Redesigning a minibinder against a bacterial LGFP repeat-containing protein

The target was a bacterial LGFP repeat-containing protein, or possibly one domain of it: MSSIDDKWQTTQWIGPPVDAGGGINEGPNPDGRGRSRDFQNGTIEWSPQTGAHEVHGAIRDHYAQLGGPGSFLGYPLTDETGTPDGIGRYNHFEYGSIYWTPDTGAHEVHGAIREYWAQHGWERSKFRYPLSDEVGPSPAYRYNRFQGGILNWTPAGGVHEAVPIDDG

The starting design was a minibinder of 78 residues: QNRPMTQKEFQQVVNFFKKLPLEELVAILGGLEGKGKEDRKKAAKLLKEDPEALEKFIKALVSGDAEKKKEEYEKMLQ

Modelled complex:
Amino acid sequence: MSSIDDKWQTTQWIGPPVDAGGGINEGPNPDGRGRSRDFQNGTIEWSPQTGAHEVHGAIRDHYAQLGGPGSFLGYPLTDETGTPDGIGRYNHFEYGSIYWTPDTGAHEVHGAIREYWAQHGWERSKFRYPLSDEVGPSPAYRYNRFQGGILNWTPAGGVHEAVPIDDG
Amino acid sequence: QNRPMTQKEFQQVVNFFKKLPLEELVAILGGLEGKGKEDRKKAAKLLKEDPEALEKFIKALVSGDAEKKKEEYEKMLQ
């Protein structure tokens, strides 16, 4: 039994595996680090470092669009989890997070912007939920839109708000 | 890595801001909703209308100097 099969036993709502051509659809990922298996209602991703975790729904769709475990996010560190305020959902990954609400859709936050946001309380901060992925015109200027403002990053300045507001 | 922005990268940021719809520029300045929304709209309109103001604001923004950034924003609200 693989670690993915063990996880599936406690995640039965995800449905049966999707069989591609009658073979096993669990296989090593191209990164040489972990394995993936698709199910009717989601995906379970595994690596030795992270264990097996499920990703489903809009967060899974966005994660796949970004490149899945081979993306800059790496493997999931959590199952999809509800936020404390009861409004949103998230997965944390090795190198970032994807957050979702019905109003915002699924968006990733990673790197220094994610660290800043986390230190200020994640979705419970004045920023609330992300409205965009991290984007920008070049590697030297990156930002995420949040419901409550914009966090920018530059090499010289680090992470800061686009405009100073009464948060000190 | 903490390094100076090249002139090419700076121009890319300037061109990016020039092409943004007003609503997106307001969002980048601090969001579409909440306290200060009308001030952000005013500043965004100025940035769309005045290339010199835009370059000054972007220079302040990419420096990471919070005081310079605040000064340029407040000038746009005068």

The site considered here lay toward the target's C-terminal end. Its strands carried Y141's neighbours Y143 and R145, along with I150, T154 and H160, while loops supplied Y141 itself, P155, A156 and the stretch from A162 to D167. All structures and binding effects described here were inferred by computation, and none was observed in an experiment.

A script made each mutant from the parent sequence, meaning the best design up to that point. The starting design could not be placed on the target with any confidence.

The first mutant carried the binder changes R3→E, E24→K, A27→L and K69→I, and it was inferior by the score. Neither it nor its parent had a reliable position on the target, so no contact could explain the difference.

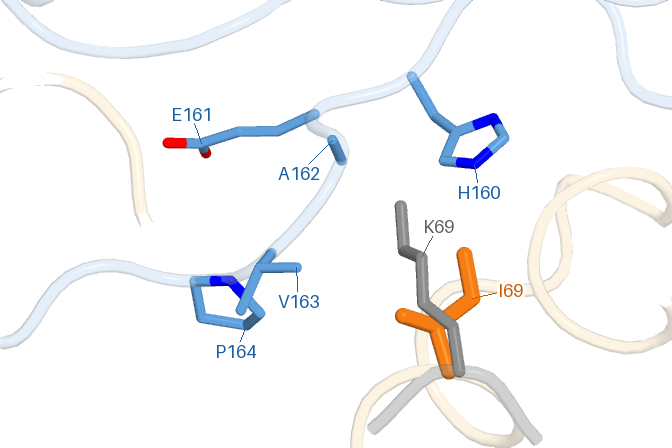
Binder change K69→I near target H160 to P164, with the old side chain in gray, the new one in orange and target residues in blue. Each close-up shows one of several predicted models, with close polar atoms joined by dashes; some don't hold up in repeat predictions, and the text doesn't count them.

With Q12→R, I28→V, L29→K and V62→A, predicted binding was reduced. All four changes fell in helices, but the placement stayed uncertain and offered no structural explanation.

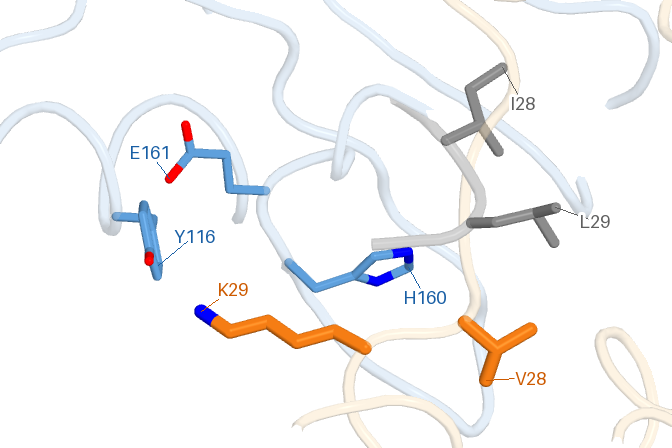
I28→V and L29→K near target Y116, H160 and E161, with the old binder laid onto the new pose.

The combination V13→Q, L29→M, K35→T and S63→I also scored as inferior. Again there were no trustworthy contacts to interpret, and the starting design remained the parent sequence.

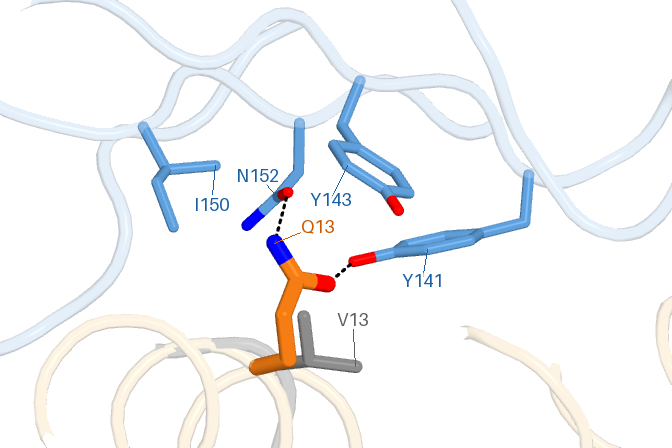
V13→Q near target Y141, Y143, I150 and N152, with the old binder laid onto the new pose.

Next came I28→F, G31→P and L32→R, and the modelled interface improved greatly. The binder now had a credible position. F28, in helix 2, lay against target Y143 and I150, an aromatic and aliphatic pair well suited to a phenyl ring. In the following loop, P31 rested on target D166, while R32 found no consistent partner. The ring may have anchored the helix and the proline may have stiffened the loop, but their effects were not separated. This mutant became the parent sequence.

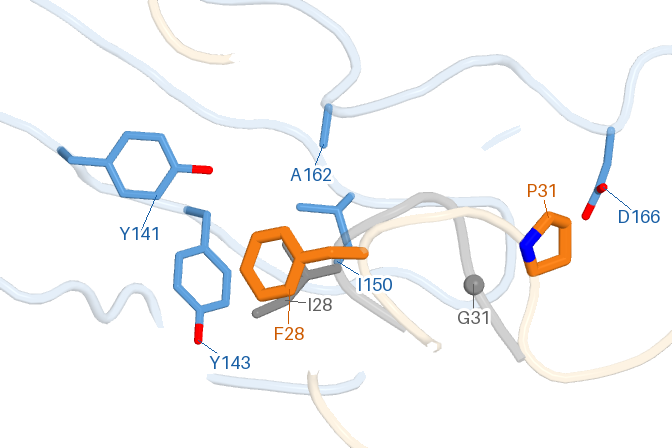
I28→F and G31→P with target Y141, Y143, I150, A162 and D166.

Under R3→K, F28→K, K35→L and V62→A, predicted binding was sharply reduced, and the binder lost its defined placement. In the parent, R3 had touched target P155 and made a backbone hydrogen bond with A156, while V62 in helix 4 had lain against target Y141 and T154. Putting a charge at position 28 while shortening V62 plausibly disrupted two nonpolar contacts at once.

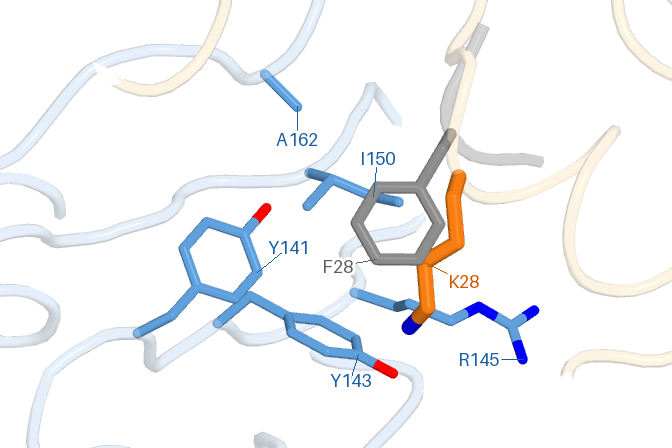
F28→K near target Y141, Y143, R145, I150 and A162, with the mutant laid onto the parent's pose.

A mutant with R3→M, F28→N, L61→H and A66→S was inferior to the parent by the score. N28 still reached target I150 but no longer Y143. M3 had no stable contact, and binder M5 came away from target T154. In helix 4, H61 hydrogen-bonded to target Y141 and exchanged leucine's contact with A162 for one with N152. The new polar interaction apparently did not offset the losses.

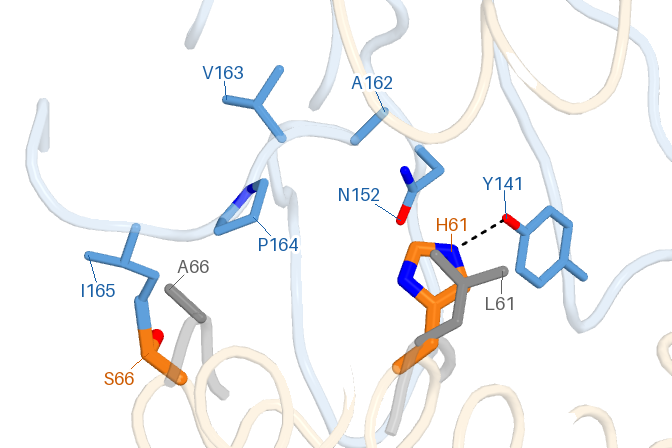
L61→H and A66→S with target Y141, N152 and A162 to I165.

When F17→L, F28→I, R40→K and Y73→F were combined, the modelled interface deteriorated badly, leaving no dependable pose. The parent had used F17 against target Y141, F28 against Y143 and I150, and Y73 against I165. Two of those rings became smaller aliphatic groups, which suggested that hydrophobicity without the matching shape was not enough.

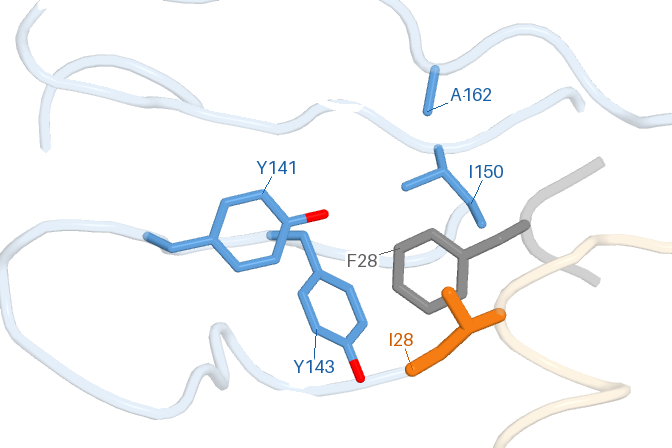
F28→I with target Y141, Y143, I150 and A162.

The changes F28→W, G30→H and Y73→I left predicted binding essentially unchanged. W28 kept the contacts with target Y143 and I150 and added a hydrogen bond to Y141. H30 reached target D166 and hydrogen-bonded to D167, where glycine had made no lasting contact. Binder R3 and L61 also gained backbone hydrogen bonds, but I73 lost tyrosine's contact with target I165. Gains and losses may have cancelled, and the parent sequence was kept.

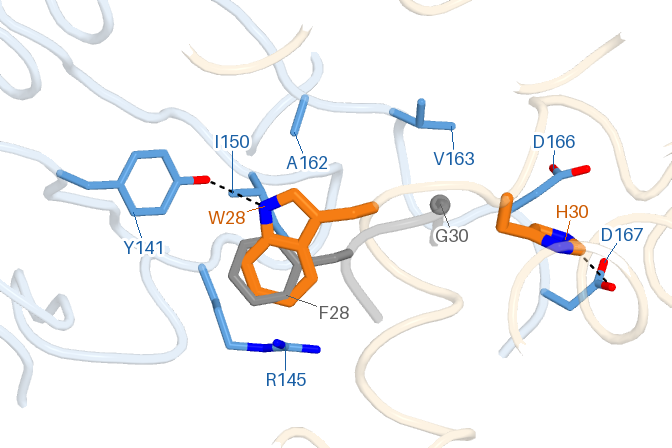
F28→W and G30→H with target Y141, R145, I150, A162, D166 and D167.

The mutant bearing A27→E, G36→Y, A66→T and K69→A was superior by the score. Where alanine had only grazed target I150, E27 formed a salt bridge with the positively charged target R145. Y36 in helix 3 met target D167 through packing and a backbone hydrogen bond. In helix 5, T66 settled against target H160 and P164, although A69 gave up lysine's hydrogen bonds to H160 and the backbone of E161 and A162. Elsewhere, binder R32 reached target L131, and the backbone of K35 bonded to target D167. The gains seemed to outweigh the loss, and all four changes were carried forward.

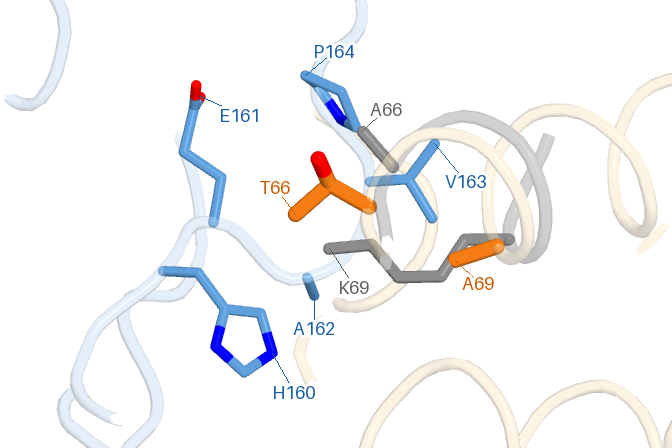
K69→A and A66→T with target H160 to P164.

R3→P, P31→D, Y36→P and V62→I together reduced predicted binding greatly. Binder positions 31, 35, 36 and 40 all lost their interactions with target D167, including a salt bridge from R40, and P3 slipped off target P155. Proline cannot donate a backbone hydrogen bond, which may have mattered at position 36, and an aspartate at 31 may have been unwelcome near the acidic D167. I62 kept valine's contacts, and a new salt bridge from binder K70 to target D166 did not rescue the mutant.

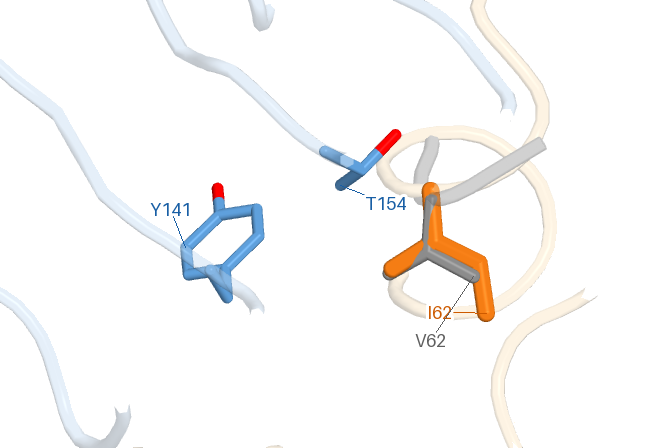
V62→I with target Y141 and T154.

With F16→Q, G34→E and L61→R, the modelled interface deteriorated markedly. Q16 in helix 1 still touched target P137, but replaced ring packing against Y143 with a hydrogen bond. R61 stayed beside target Y141 and A162, bringing a charge to a largely nonpolar spot, and lost the backbone bond to H160. Binder K35 and Y36 also lost their backbone bonds to target D167, perhaps because the acidic E34 now sat close by.

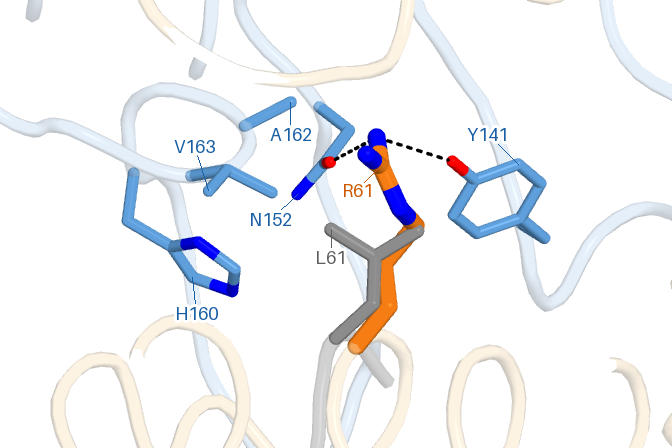
L61→R with target Y141, N152, H160, A162 and V163.

Another mutant combined F28→I, P31→G and T66→A and was far inferior by the score. Each change removed packing. F28 had spanned target Y143, I150 and A162, whereas isoleucine reached only I150. G31 lost proline's contacts with target G148 and D167, and A66 kept target P164 but not H160. The smaller side chains probably left too much of the surface uncovered.

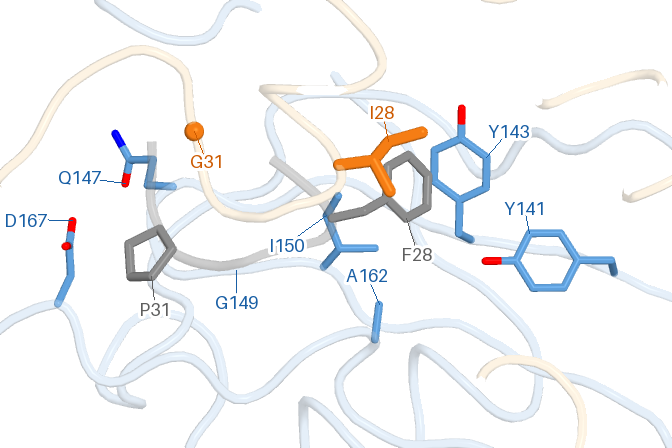
F28→I and P31→G with target Y141, Y143, Q147, G149, I150, A162 and D167.

After N2→F, Y36→V and L61→V, predicted binding was improved. F2 covered target G157 as well as A156, small residues that can let a ring approach the backbone. Nearby, binder R3 gained a backbone hydrogen bond with target P155, and M5 came to rest against the same proline. V36 still touched target D167, though the backbone bonds and the R40 salt bridge to that residue disappeared. V61 kept its contact with target Y141 and its backbone bond to H160, but left A162. A better seated N-terminal loop may have more than repaid these losses. This mutant became the parent sequence.

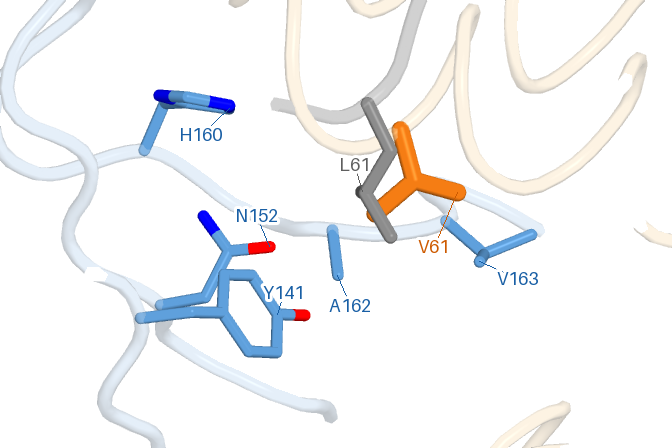
L61→V with target Y141, N152, H160, A162 and V163.

The set F2→N, R3→K, V36→D and V61→L made the modelled interface deteriorate. N2 and K3 only brushed the target, the backbone bonds to target P155 and A156 vanished, and binder M5 left P155. D36 lost contact with target D167, as might be expected of like charges. L61 regained target A162 but lost Y141 and the bond to H160. This fitted a useful role for the N-terminal loop, although neither reversion was tested alone.

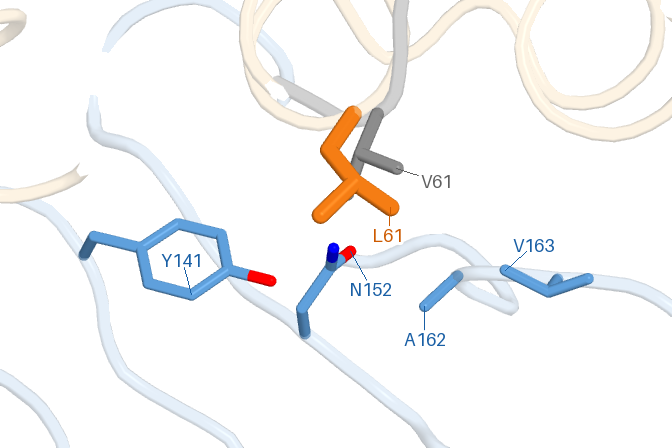
V61→L with target Y141, N152, A162 and V163.

For R3→P, E9→K, F28→A and K70→T, predicted binding was severely reduced, and the binder could no longer be placed reliably. In the parent, R3 had bonded to the target backbone, E9 had touched target A140, and K70 had scarcely reached P164. A methyl group at position 28 could hardly have covered the same surface as the ring, though the proline and the charge reversal may also have contributed.

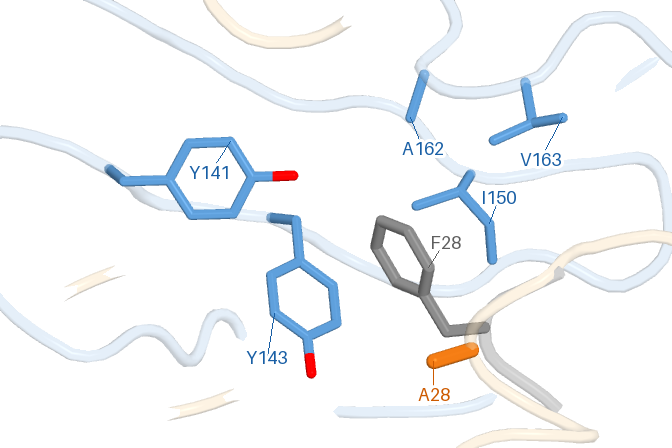
F28→A near target Y141, Y143, I150, A162 and V163, with the mutant laid onto the parent's pose.

The best design overall was the mutant that introduced F2, V36 and V61. Relative to the start, it carried N2→F, A27→E, I28→F, G31→P, L32→R, G36→V, L61→V, A66→T and K69→A. It was far superior to the start by the score, and its interface was predicted with confidence.

Its sequence was: QFRPMTQKEFQQVVNFFKKLPLEELVEFLGPREGKVKEDRKKAAKLLKEDPEALEKFIKAVVSGDTEKAKEEYEKMLQ

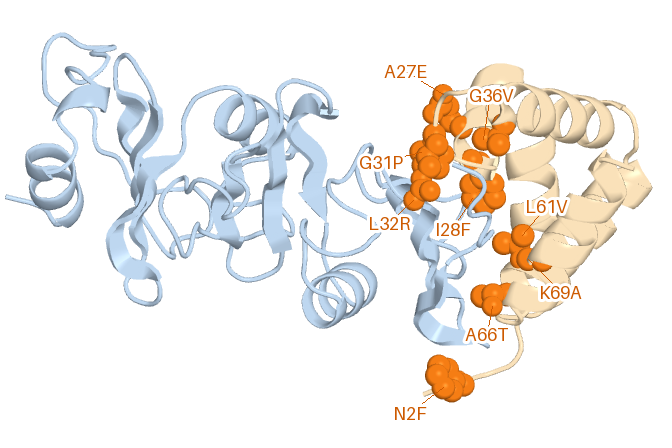
The whole final complex, with the target in pale blue, the binder in pale orange and side chains that differ from the start as orange spheres.

The predictions favored a binder that covered target Y141, Y143 and I150 with rings and compact nonpolar side chains. Binder position 28 appeared to need an aromatic residue. Phenylalanine and tryptophan both reached Y143, whereas every mutant that replaced the ring with lysine, asparagine, isoleucine or alanine scored lower, always alongside other changes. Binder F16 also lay against Y143, and V13, F17, V61 and V62 surrounded Y141.

Around that centre, the favored design placed an aromatic F2 and the backbone of R3 against the target's P155 to G157 loop, an acidic E27 opposite target R145, and P31 against target Q147 to G149. An uncharged V36 met target D167, T66 lay on target H160 and P164, and the rings of F57 and Y73 covered target V163 and I165 between them. With the caveat that no change was tested alone, the predictions argued against losing the rings at binder positions 16, 17 and 28, against polar or charged residues at 61, against proline at 3 or 36, and against acidic residues at 31, 34 or 36, near the target's D167.